# A three-helix minibinder against a mycobacterial tryptophanase

## The starting design and its site

The target was tryptophanase from *Mycobacterium*, possibly one domain of it. The binder was a minibinder of 68 residues whose first three helices met the target. Structures and binding effects alike were computed, and however plausible they look, none was measured.

Target sequence: MRTMDCMDEWAESDLAWELADISCQLISDSDRAQFYVALGAGYNYNAIDTLLKALHSSDLAVTSALAARLADWLSVYAHHNDAPELRAMIEALRPVS

Starting design: PNYLDELAKLSDDEHKERMDGIKKAIKRGADADVRAELVKLIDVAIAKAPDDDGKRNALIDLRDFVRQ

Backbone model:
Amino acid sequence: MRTMDCMDEWAESDLAWELADISCQLISDSDRAQFYVALGAGYNYNAIDTLLKALHSSDLAVTSALAARLADWLSVYAHHNDAPELRAMIEALRPVS
Amino acid sequence: PNYLDELAKLSDDEHKERMDGIKKAIKRGADADVRAELVKLIDVAIAKAPDDDGKRNALIDLRDFVRQ
Repeated sequence: MRTMDCMDEWAESDLAWELADISCQLISDSDRAQFYVALGAGYNYNAIDTLLKALHSSDLAVTSALAARLADWLSVYAHHNDAPELRAMIEALRPVS
Repeated sequence: PNYLDELAKLSDDEHKERMDGIKKAIKRGADADVRAELVKLIDVAIAKAPDDDGKRNALIDLRDFVRQ
């Protein structure tokens, strides 16, 4: 039934929450509210896409571990039309350490 | 995009599953400021929902959950 069950949803959900934790001051409360709806409803790609674009435009530094997780996440969606743009954003993220 | 409007297009069973997921996400991390914005989003969606719609009732229930 749910071939993308708890493992995929859990991994994407965990990634989305980590992004939300570091970006909470970067986006409006209204956009954060939409993020919670998107994430809770299973629109994990859209939630991560939104936060990644916010991080990219803010020049916020991220850990190398988080950048690697984003790259791994994007490999699942490599055939998406937006994938090259998102990859460039991930590669442009500044490392914290 | 307004994800609550998109959810209204789903079957009733799928809509219920997504509402349950939203409640879990809210419980995990939504603070008071986000919850206030969530109520506004839900009110907009309720206003668009047809009368006698089970999804309208589910939105009212979600709003009550958020206000807790």

The starting design sat on a mostly helical surface of the target, running from W17 and D21 through R32 to A41, with Y43 and N46 at one edge. From the binder's helix 1, Y3, L4 and L7 covered the target's V37, A38, A41, Y43 and N46. In helix 2, R18 used its side chain to hydrogen-bond the backbone of the target's A41, I22 lay against V37, G40 and A41, and A25 and R28 rested on W17. The backbone of G29 hydrogen-bonded the target's Y36, and D31, in the loop that follows, formed a salt bridge with R32. From helix 3, V34, E37, L38 and L41 reached the target's D29 to Q34 stretch and Y36.

## Helix 2, helix 3 and the N-terminal end

The first candidate carried I26V. The binder's I26, in helix 2, made only glancing contact with the target's Y36. What happened to predicted binding with I26V was that it stayed put, and the starting design remained the best so far. V26 had no lasting contact with the target. Shortening a side chain that did so little at the interface probably cost little.

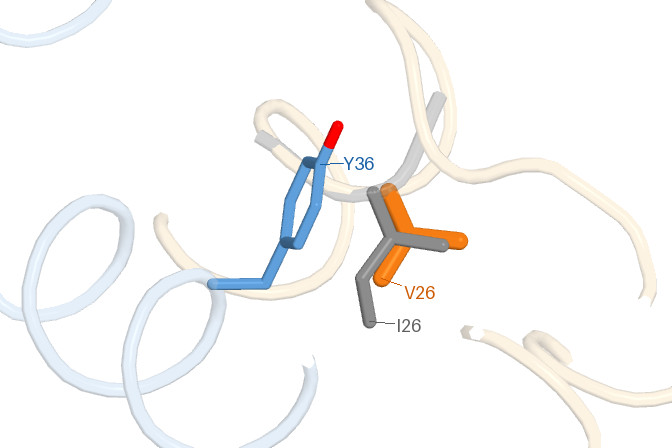
Close-up of I26V, with the target's Y36 drawn; the old side chain is gray, the new one orange and the target's residues blue. In every panel, a dashed line is a polar contact in that particular model; only those that persist from model to model count as bonds in the text.

The next candidate joined two changes, N2D/L38F. The binder's N2, in the loop before helix 1, grazed the target's Q34, while L38, in helix 3, sat against A33. The predicted effect of N2D/L38F on binding was favorable, and the pair was carried forward. D2 still only grazed Q34, whereas F38 touched both A33 and V37. The larger ring may have helped by covering more surface, but the two changes came together and neither can be credited alone.

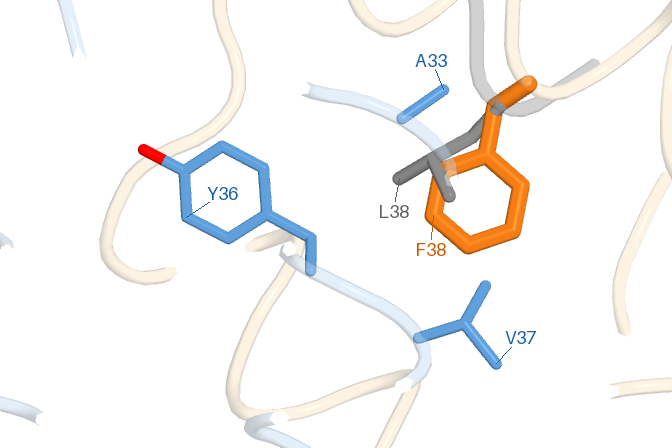
Close-up of L38F, with the target's A33, Y36 and V37 drawn.

Y3R/V34T followed. In the best design so far, the binder's Y3 lay across the target's Q34, V37, A38, Y43 and N46, and V34 touched R32, A33 and Y36. According to the prediction, the Y3R/V34T variant bound the target worse than the best design so far, which was kept. R3 held on to only V37 and Y43, and T34 lost A33. Both changes put a more polar side chain on a partly greasy surface, a likely cost that cannot be divided between them.

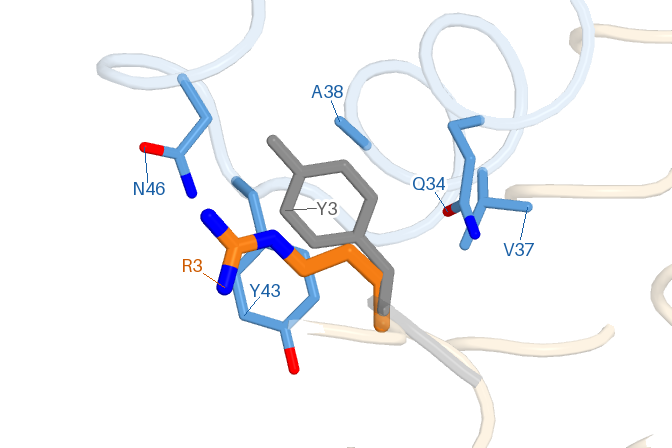
Close-up of Y3R, with the target's Q34, V37, A38, Y43 and N46 drawn.

## Helix 3, the middle of helix 2 and the first loop

The next candidate was L41I, in helix 3, where the binder's L41 rested on the target's A33 and Q34. In silico, the L41I variant's affinity declined relative to the best design so far, which stayed as it was. I41 touched the same two residues, and F38 even gained contact with Y36. The contacts do not explain the result.

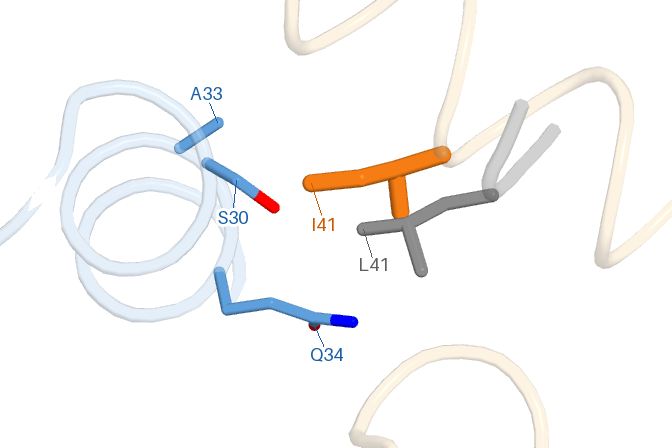
Close-up of L41I, with the target's S30, A33 and Q34 drawn.

A25G/E37L changed helices 2 and 3 together. The binder's A25 sat against the target's W17, and E37 lay beside D29 and S30. What happened to predicted binding with A25G/E37L was that it went down, so neither change was kept. G25 only grazed W17, and L37 kept D29 but lost S30. Glycine lacks the methyl group that had met W17, which may account for part of the loss; the share due to E37L is unknown.

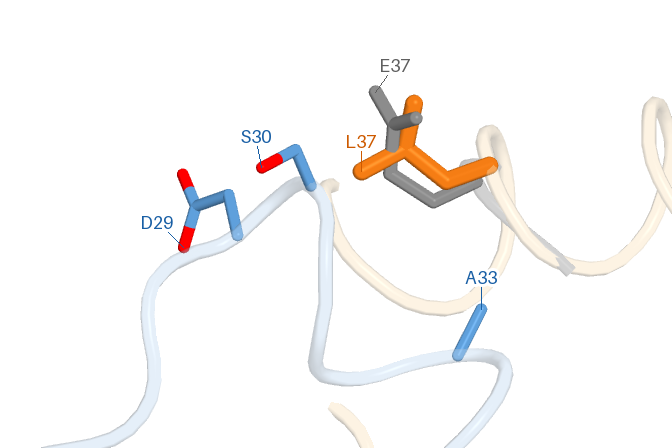
Close-up of E37L, with the target's D29, S30 and A33 drawn.

D2S returned to the first loop, where the binder's D2 made slight contact with the target's Q34. The predicted effect of D2S on binding was detrimental, and D2 was retained. S2 grazed Q34 just as D2 had, so the contacts give no reason. Serine does lack aspartate's negative charge, which may matter here.

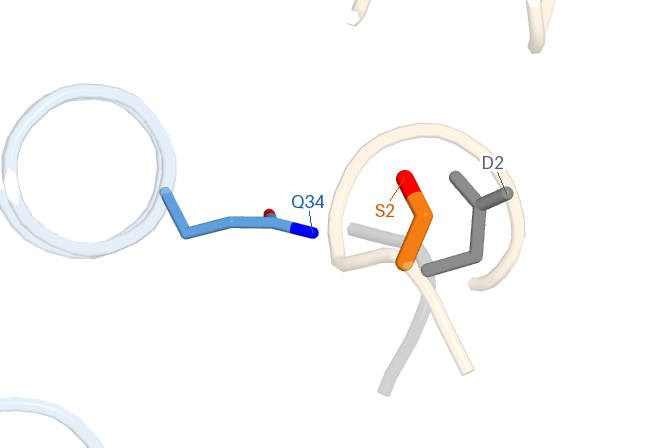
Close-up of D2S, with the target's Q34 drawn.

## The end of helix 2 and the start of helix 1

G29Y was made at the end of helix 2. The binder's G29 has no side chain, and its one link to the target was a hydrogen bond from its backbone to Y36. According to the prediction, the G29Y variant bound the target better than the best design so far, and it took that place. Y29 spread over the target's W17, A20, D21, C24, Y36 and L39 and hydrogen-bonded D21. The binder's K24 also came to rest on W17, while D33 no longer sat close to the like-charged D29. A large aromatic side chain with a polar hydroxyl probably suits this mixed surface, and here the change stood alone.

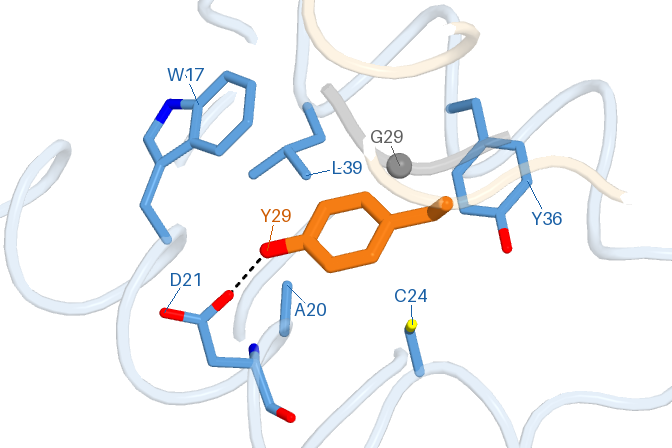
Close-up of G29Y, with the target's W17, A20, D21, C24, Y36 and L39 drawn.

L4F/F38L came next. The binder's L4, in helix 1, lay against the target's V37, and F38, in helix 3, touched A33 and V37. In silico, the L4F/F38L variant's affinity improved over the best design so far, and both changes were carried forward. F4 still met V37, while L38 kept only A33. Contacts had not grown at either position, so they do not explain the gain, and the pair cannot be separated.

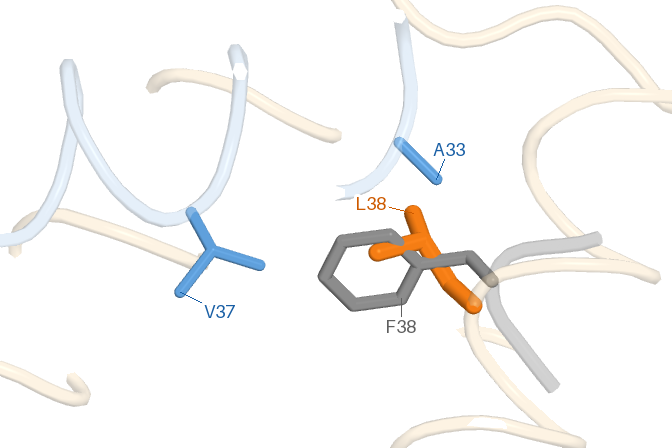
Close-up of F38L, with the target's A33 and V37 drawn.

F4Y/R18M altered helices 1 and 2. The binder's F4 rested on the target's V37, and R18 touched A41 while its side chain hydrogen-bonded that residue's backbone. What happened to predicted binding with F4Y/R18M was that it went down by a large margin, and the best design so far was unchanged. Y4 lost V37 and only grazed Q34. M18 touched A41 and Y43 but made no hydrogen bond, and the Y3 backbone lost its own hydrogen bond to Q34. Methionine cannot replace arginine's polar, charged end, a probable part of a loss that both changes share.

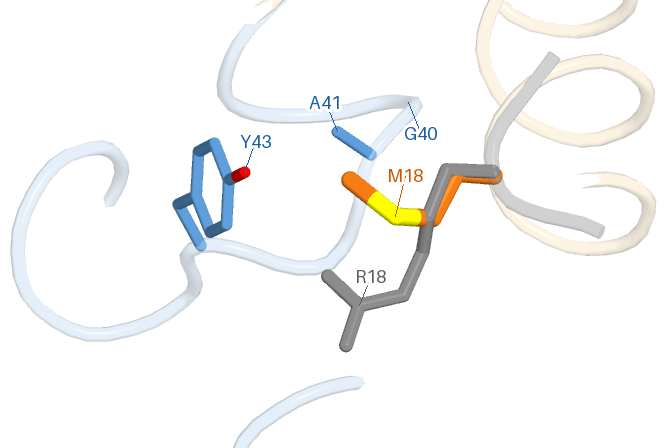
Close-up of R18M, with the target's G40, A41 and Y43 drawn.

## Position 29, helix 1 and its neighbors

P1S/Y29V paired the first residue with the end of helix 2. The binder's P1 grazed the target's Q34, while Y29 covered W17, A20, D21, C24, Y36 and L39 and hydrogen-bonded D21. The predicted effect of P1S/Y29V on binding was strongly detrimental, and neither change was kept. S1 behaved like P1, but V29 touched only Y36, and the salt bridge between the binder's R28 and the target's D21 was gone. Valine is too small to cover what tyrosine did, which probably explains much of the drop, though P1S was not tested alone.

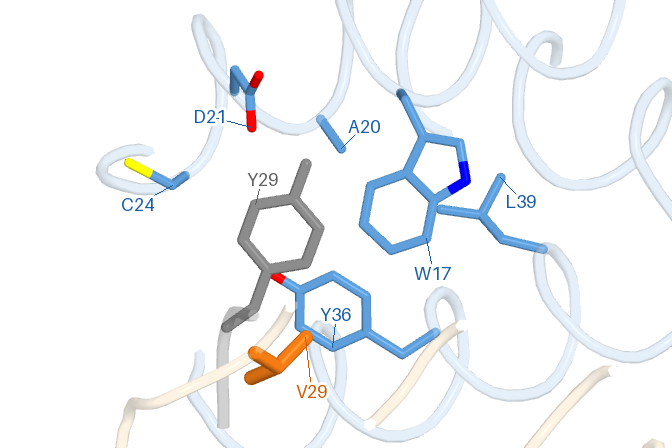
Close-up of Y29V, with the target's W17, A20, D21, C24, Y36 and L39 drawn.

L10N was made in the loop after helix 1, where the binder's L10 had no steady contact with the target. According to the prediction, the L10N variant bound the target no differently from the best design so far, which stayed in place. N10 hydrogen-bonded the target's Y43, and the binder's E6 and R18 also reached that residue, but L7 lost A41 and L41 lost A33. Gains and losses may have canceled out.

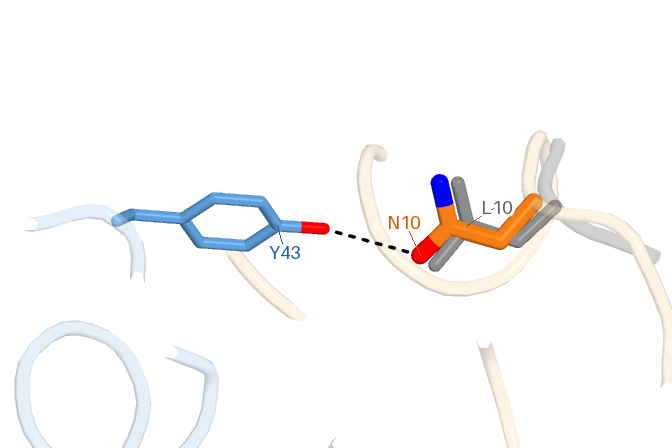
Close-up of L10N, with the target's Y43 drawn.

Y3H/A25V changed helices 1 and 2. The binder's Y3 touched the target's Q34, V37, A38, Y43 and N46 and hydrogen-bonded Q34 through its backbone; A25 met W17 and Y36. In silico, the Y3H/A25V variant's affinity declined relative to the best design so far, which was retained. H3 kept A38, Y43 and N46 but lost V37, Q34 and the hydrogen bond. V25 added L39 and G40, yet K24 came away from W17. Histidine's smaller side chain may simply cover less, although A25V could have contributed.

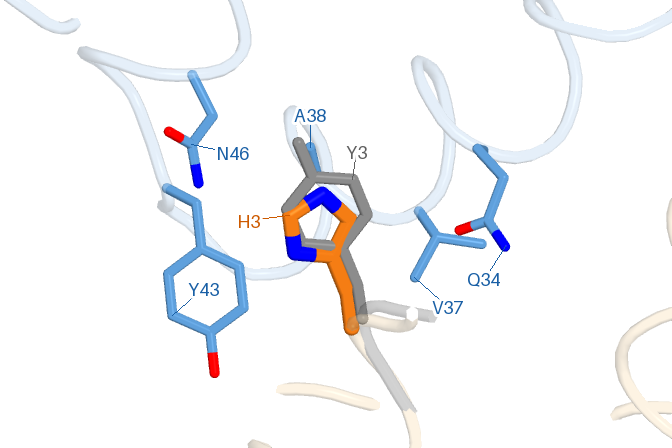
Close-up of Y3H, with the target's Q34, V37, A38, Y43 and N46 drawn.

## The surface around W17 and D21

D13A/Y29A combined a residue away from the target with one at the heart of the contact. The binder's D13 had no steady contact, and Y29 made the broad contacts already described, including its hydrogen bond to D21. What happened to predicted binding with D13A/Y29A was that it went down sharply, and both original residues stayed. A13 still touched nothing on the target, while A29 reached only W17 and Y36. The loss of tyrosine's bulk and hydroxyl is the likelier cause, though D13A was not isolated.

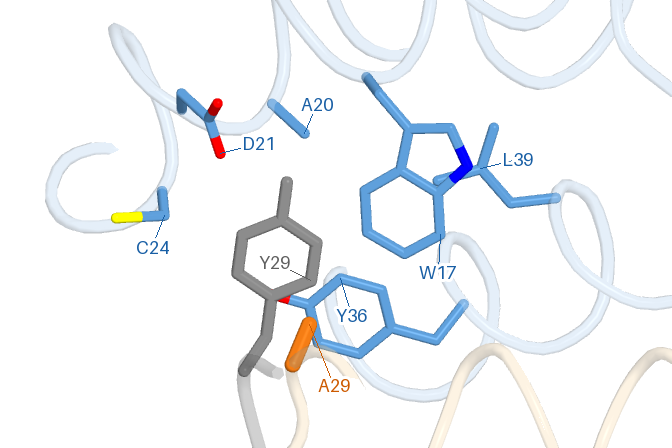
Close-up of Y29A, with the target's W17, A20, D21, C24, Y36 and L39 drawn.

F4W exchanged one aromatic residue for another in helix 1, where the binder's F4 lay against the target's V37. The predicted effect of F4W on binding was neutral, so F4 was kept. W4 met V37 as well, and a backbone hydrogen bond to Q34 passed from Y3 to P1. Both side chains are large, aromatic and mostly nonpolar, which may be why they served equally.

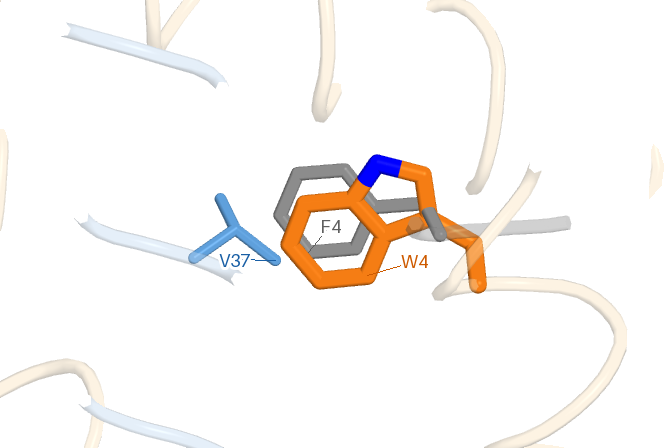
Close-up of F4W, with the target's V37 drawn.

A25S/Y29R changed two helix 2 residues. The binder's A25 touched the target's W17 and Y36, and Y29 made its broad contacts and its hydrogen bond to D21. According to the prediction, the A25S/Y29R variant bound the target far worse than the best design so far, which was unchanged. S25 kept W17 and hydrogen-bonded the backbone of Y36. R29 formed a salt bridge with D21 but touched only W17 and Y36 besides, and R28 lost its own salt bridge with D21. The new charge pair probably did not repay the lost aromatic coverage, with the part played by A25S unresolved.

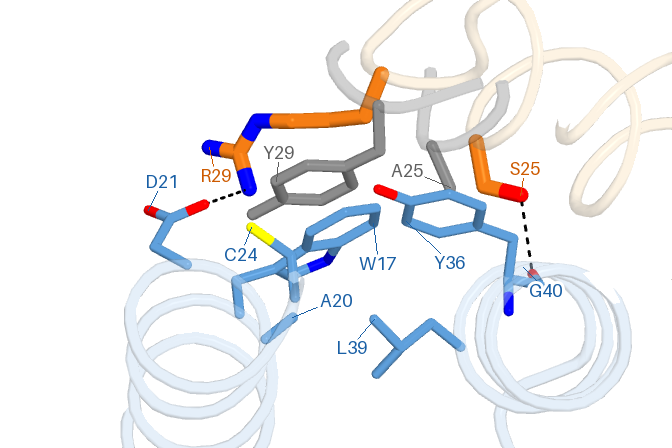
Close-up of Y29R and A25S, with the target's W17, A20, D21, C24, Y36, L39 and G40 drawn.

A25S/R28F kept Y29 and changed its neighborhood. The binder's A25 met the target's W17 and Y36, and R28 rested on W17 and formed a salt bridge with D21. In silico, the A25S/R28F variant's affinity declined greatly relative to the best design so far, and neither change was kept. S25 hydrogen-bonded the backbone of Y36 but lost W17, and F28 had no steady contact with the target. Phenylalanine has no charge to pair with D21, a likely contributor, though again the changes came as a pair.

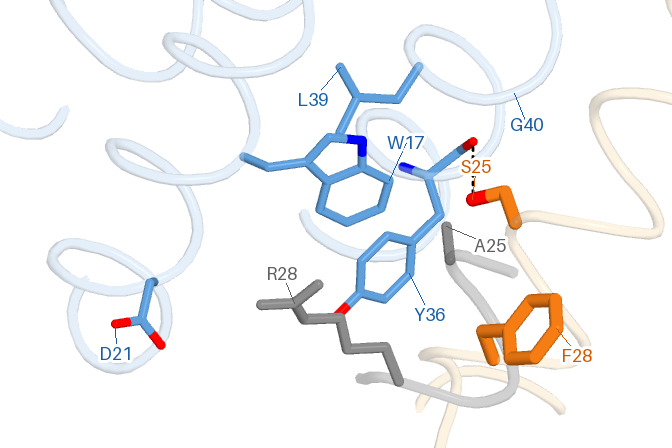
Close-up of A25S and R28F, with the target's W17, D21, Y36, L39 and G40 drawn.

## The resulting complex

The best design overall was the one that introduced L4F/F38L. It differed from the starting design by N2D, L4F and G29Y, with position 38 back to leucine, and its predicted binding was far better than the starting design's.

Final design: PDYFDELAKLSDDEHKERMDGIKKAIKRYADADVRAELVKLIDVAIAKAPDDDGKRNALIDLRDFVRQ

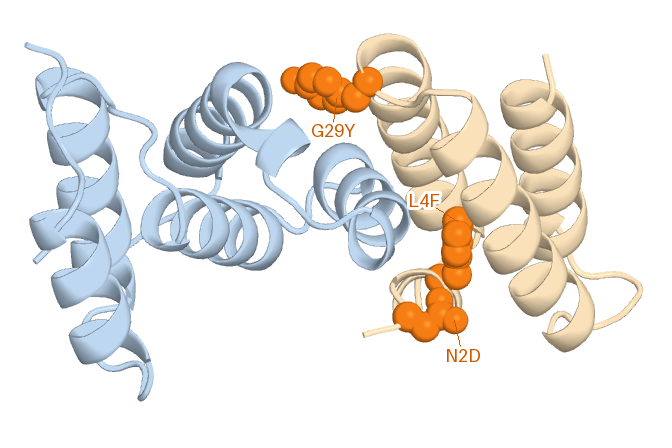
The whole final complex, with the target in pale blue, the binder in pale orange and the side chains that differ from the start as orange spheres.

## What this target wants from a binder

The predictions favor a large aromatic side chain with a hydroxyl at position 29, over the target's W17, D21, Y36 and L39. Tyrosine beat glycine on its own, and valine, alanine and arginine all fell far short, though each came with a second change. Beside it, they favor arginine at 28, facing D21, and a small alanine at 25, where glycine, valine and serine appeared only in weaker pairs.

In helix 1, they favor tyrosine at 3, since arginine and histidine both came with losses, and phenylalanine or tryptophan at 4, against V37. Aspartate at 2 was preferred to serine in a direct comparison. Arginine at 18, bonded to the backbone of A41, also looks worth keeping, though its replacement was tried only alongside F4Y.

In helix 3, leucine at 41 was preferred to isoleucine for reasons the contacts do not show. V34 and E37 were changed only in losing pairs, and the choice between leucine and phenylalanine at 38 remains open. Positions 10 and 26 tolerated their single changes. What the predictions advise against is shrinking the side chain at 29, removing the charge at 28, or trusting a new hydrogen bond or salt bridge to make up for lost coverage.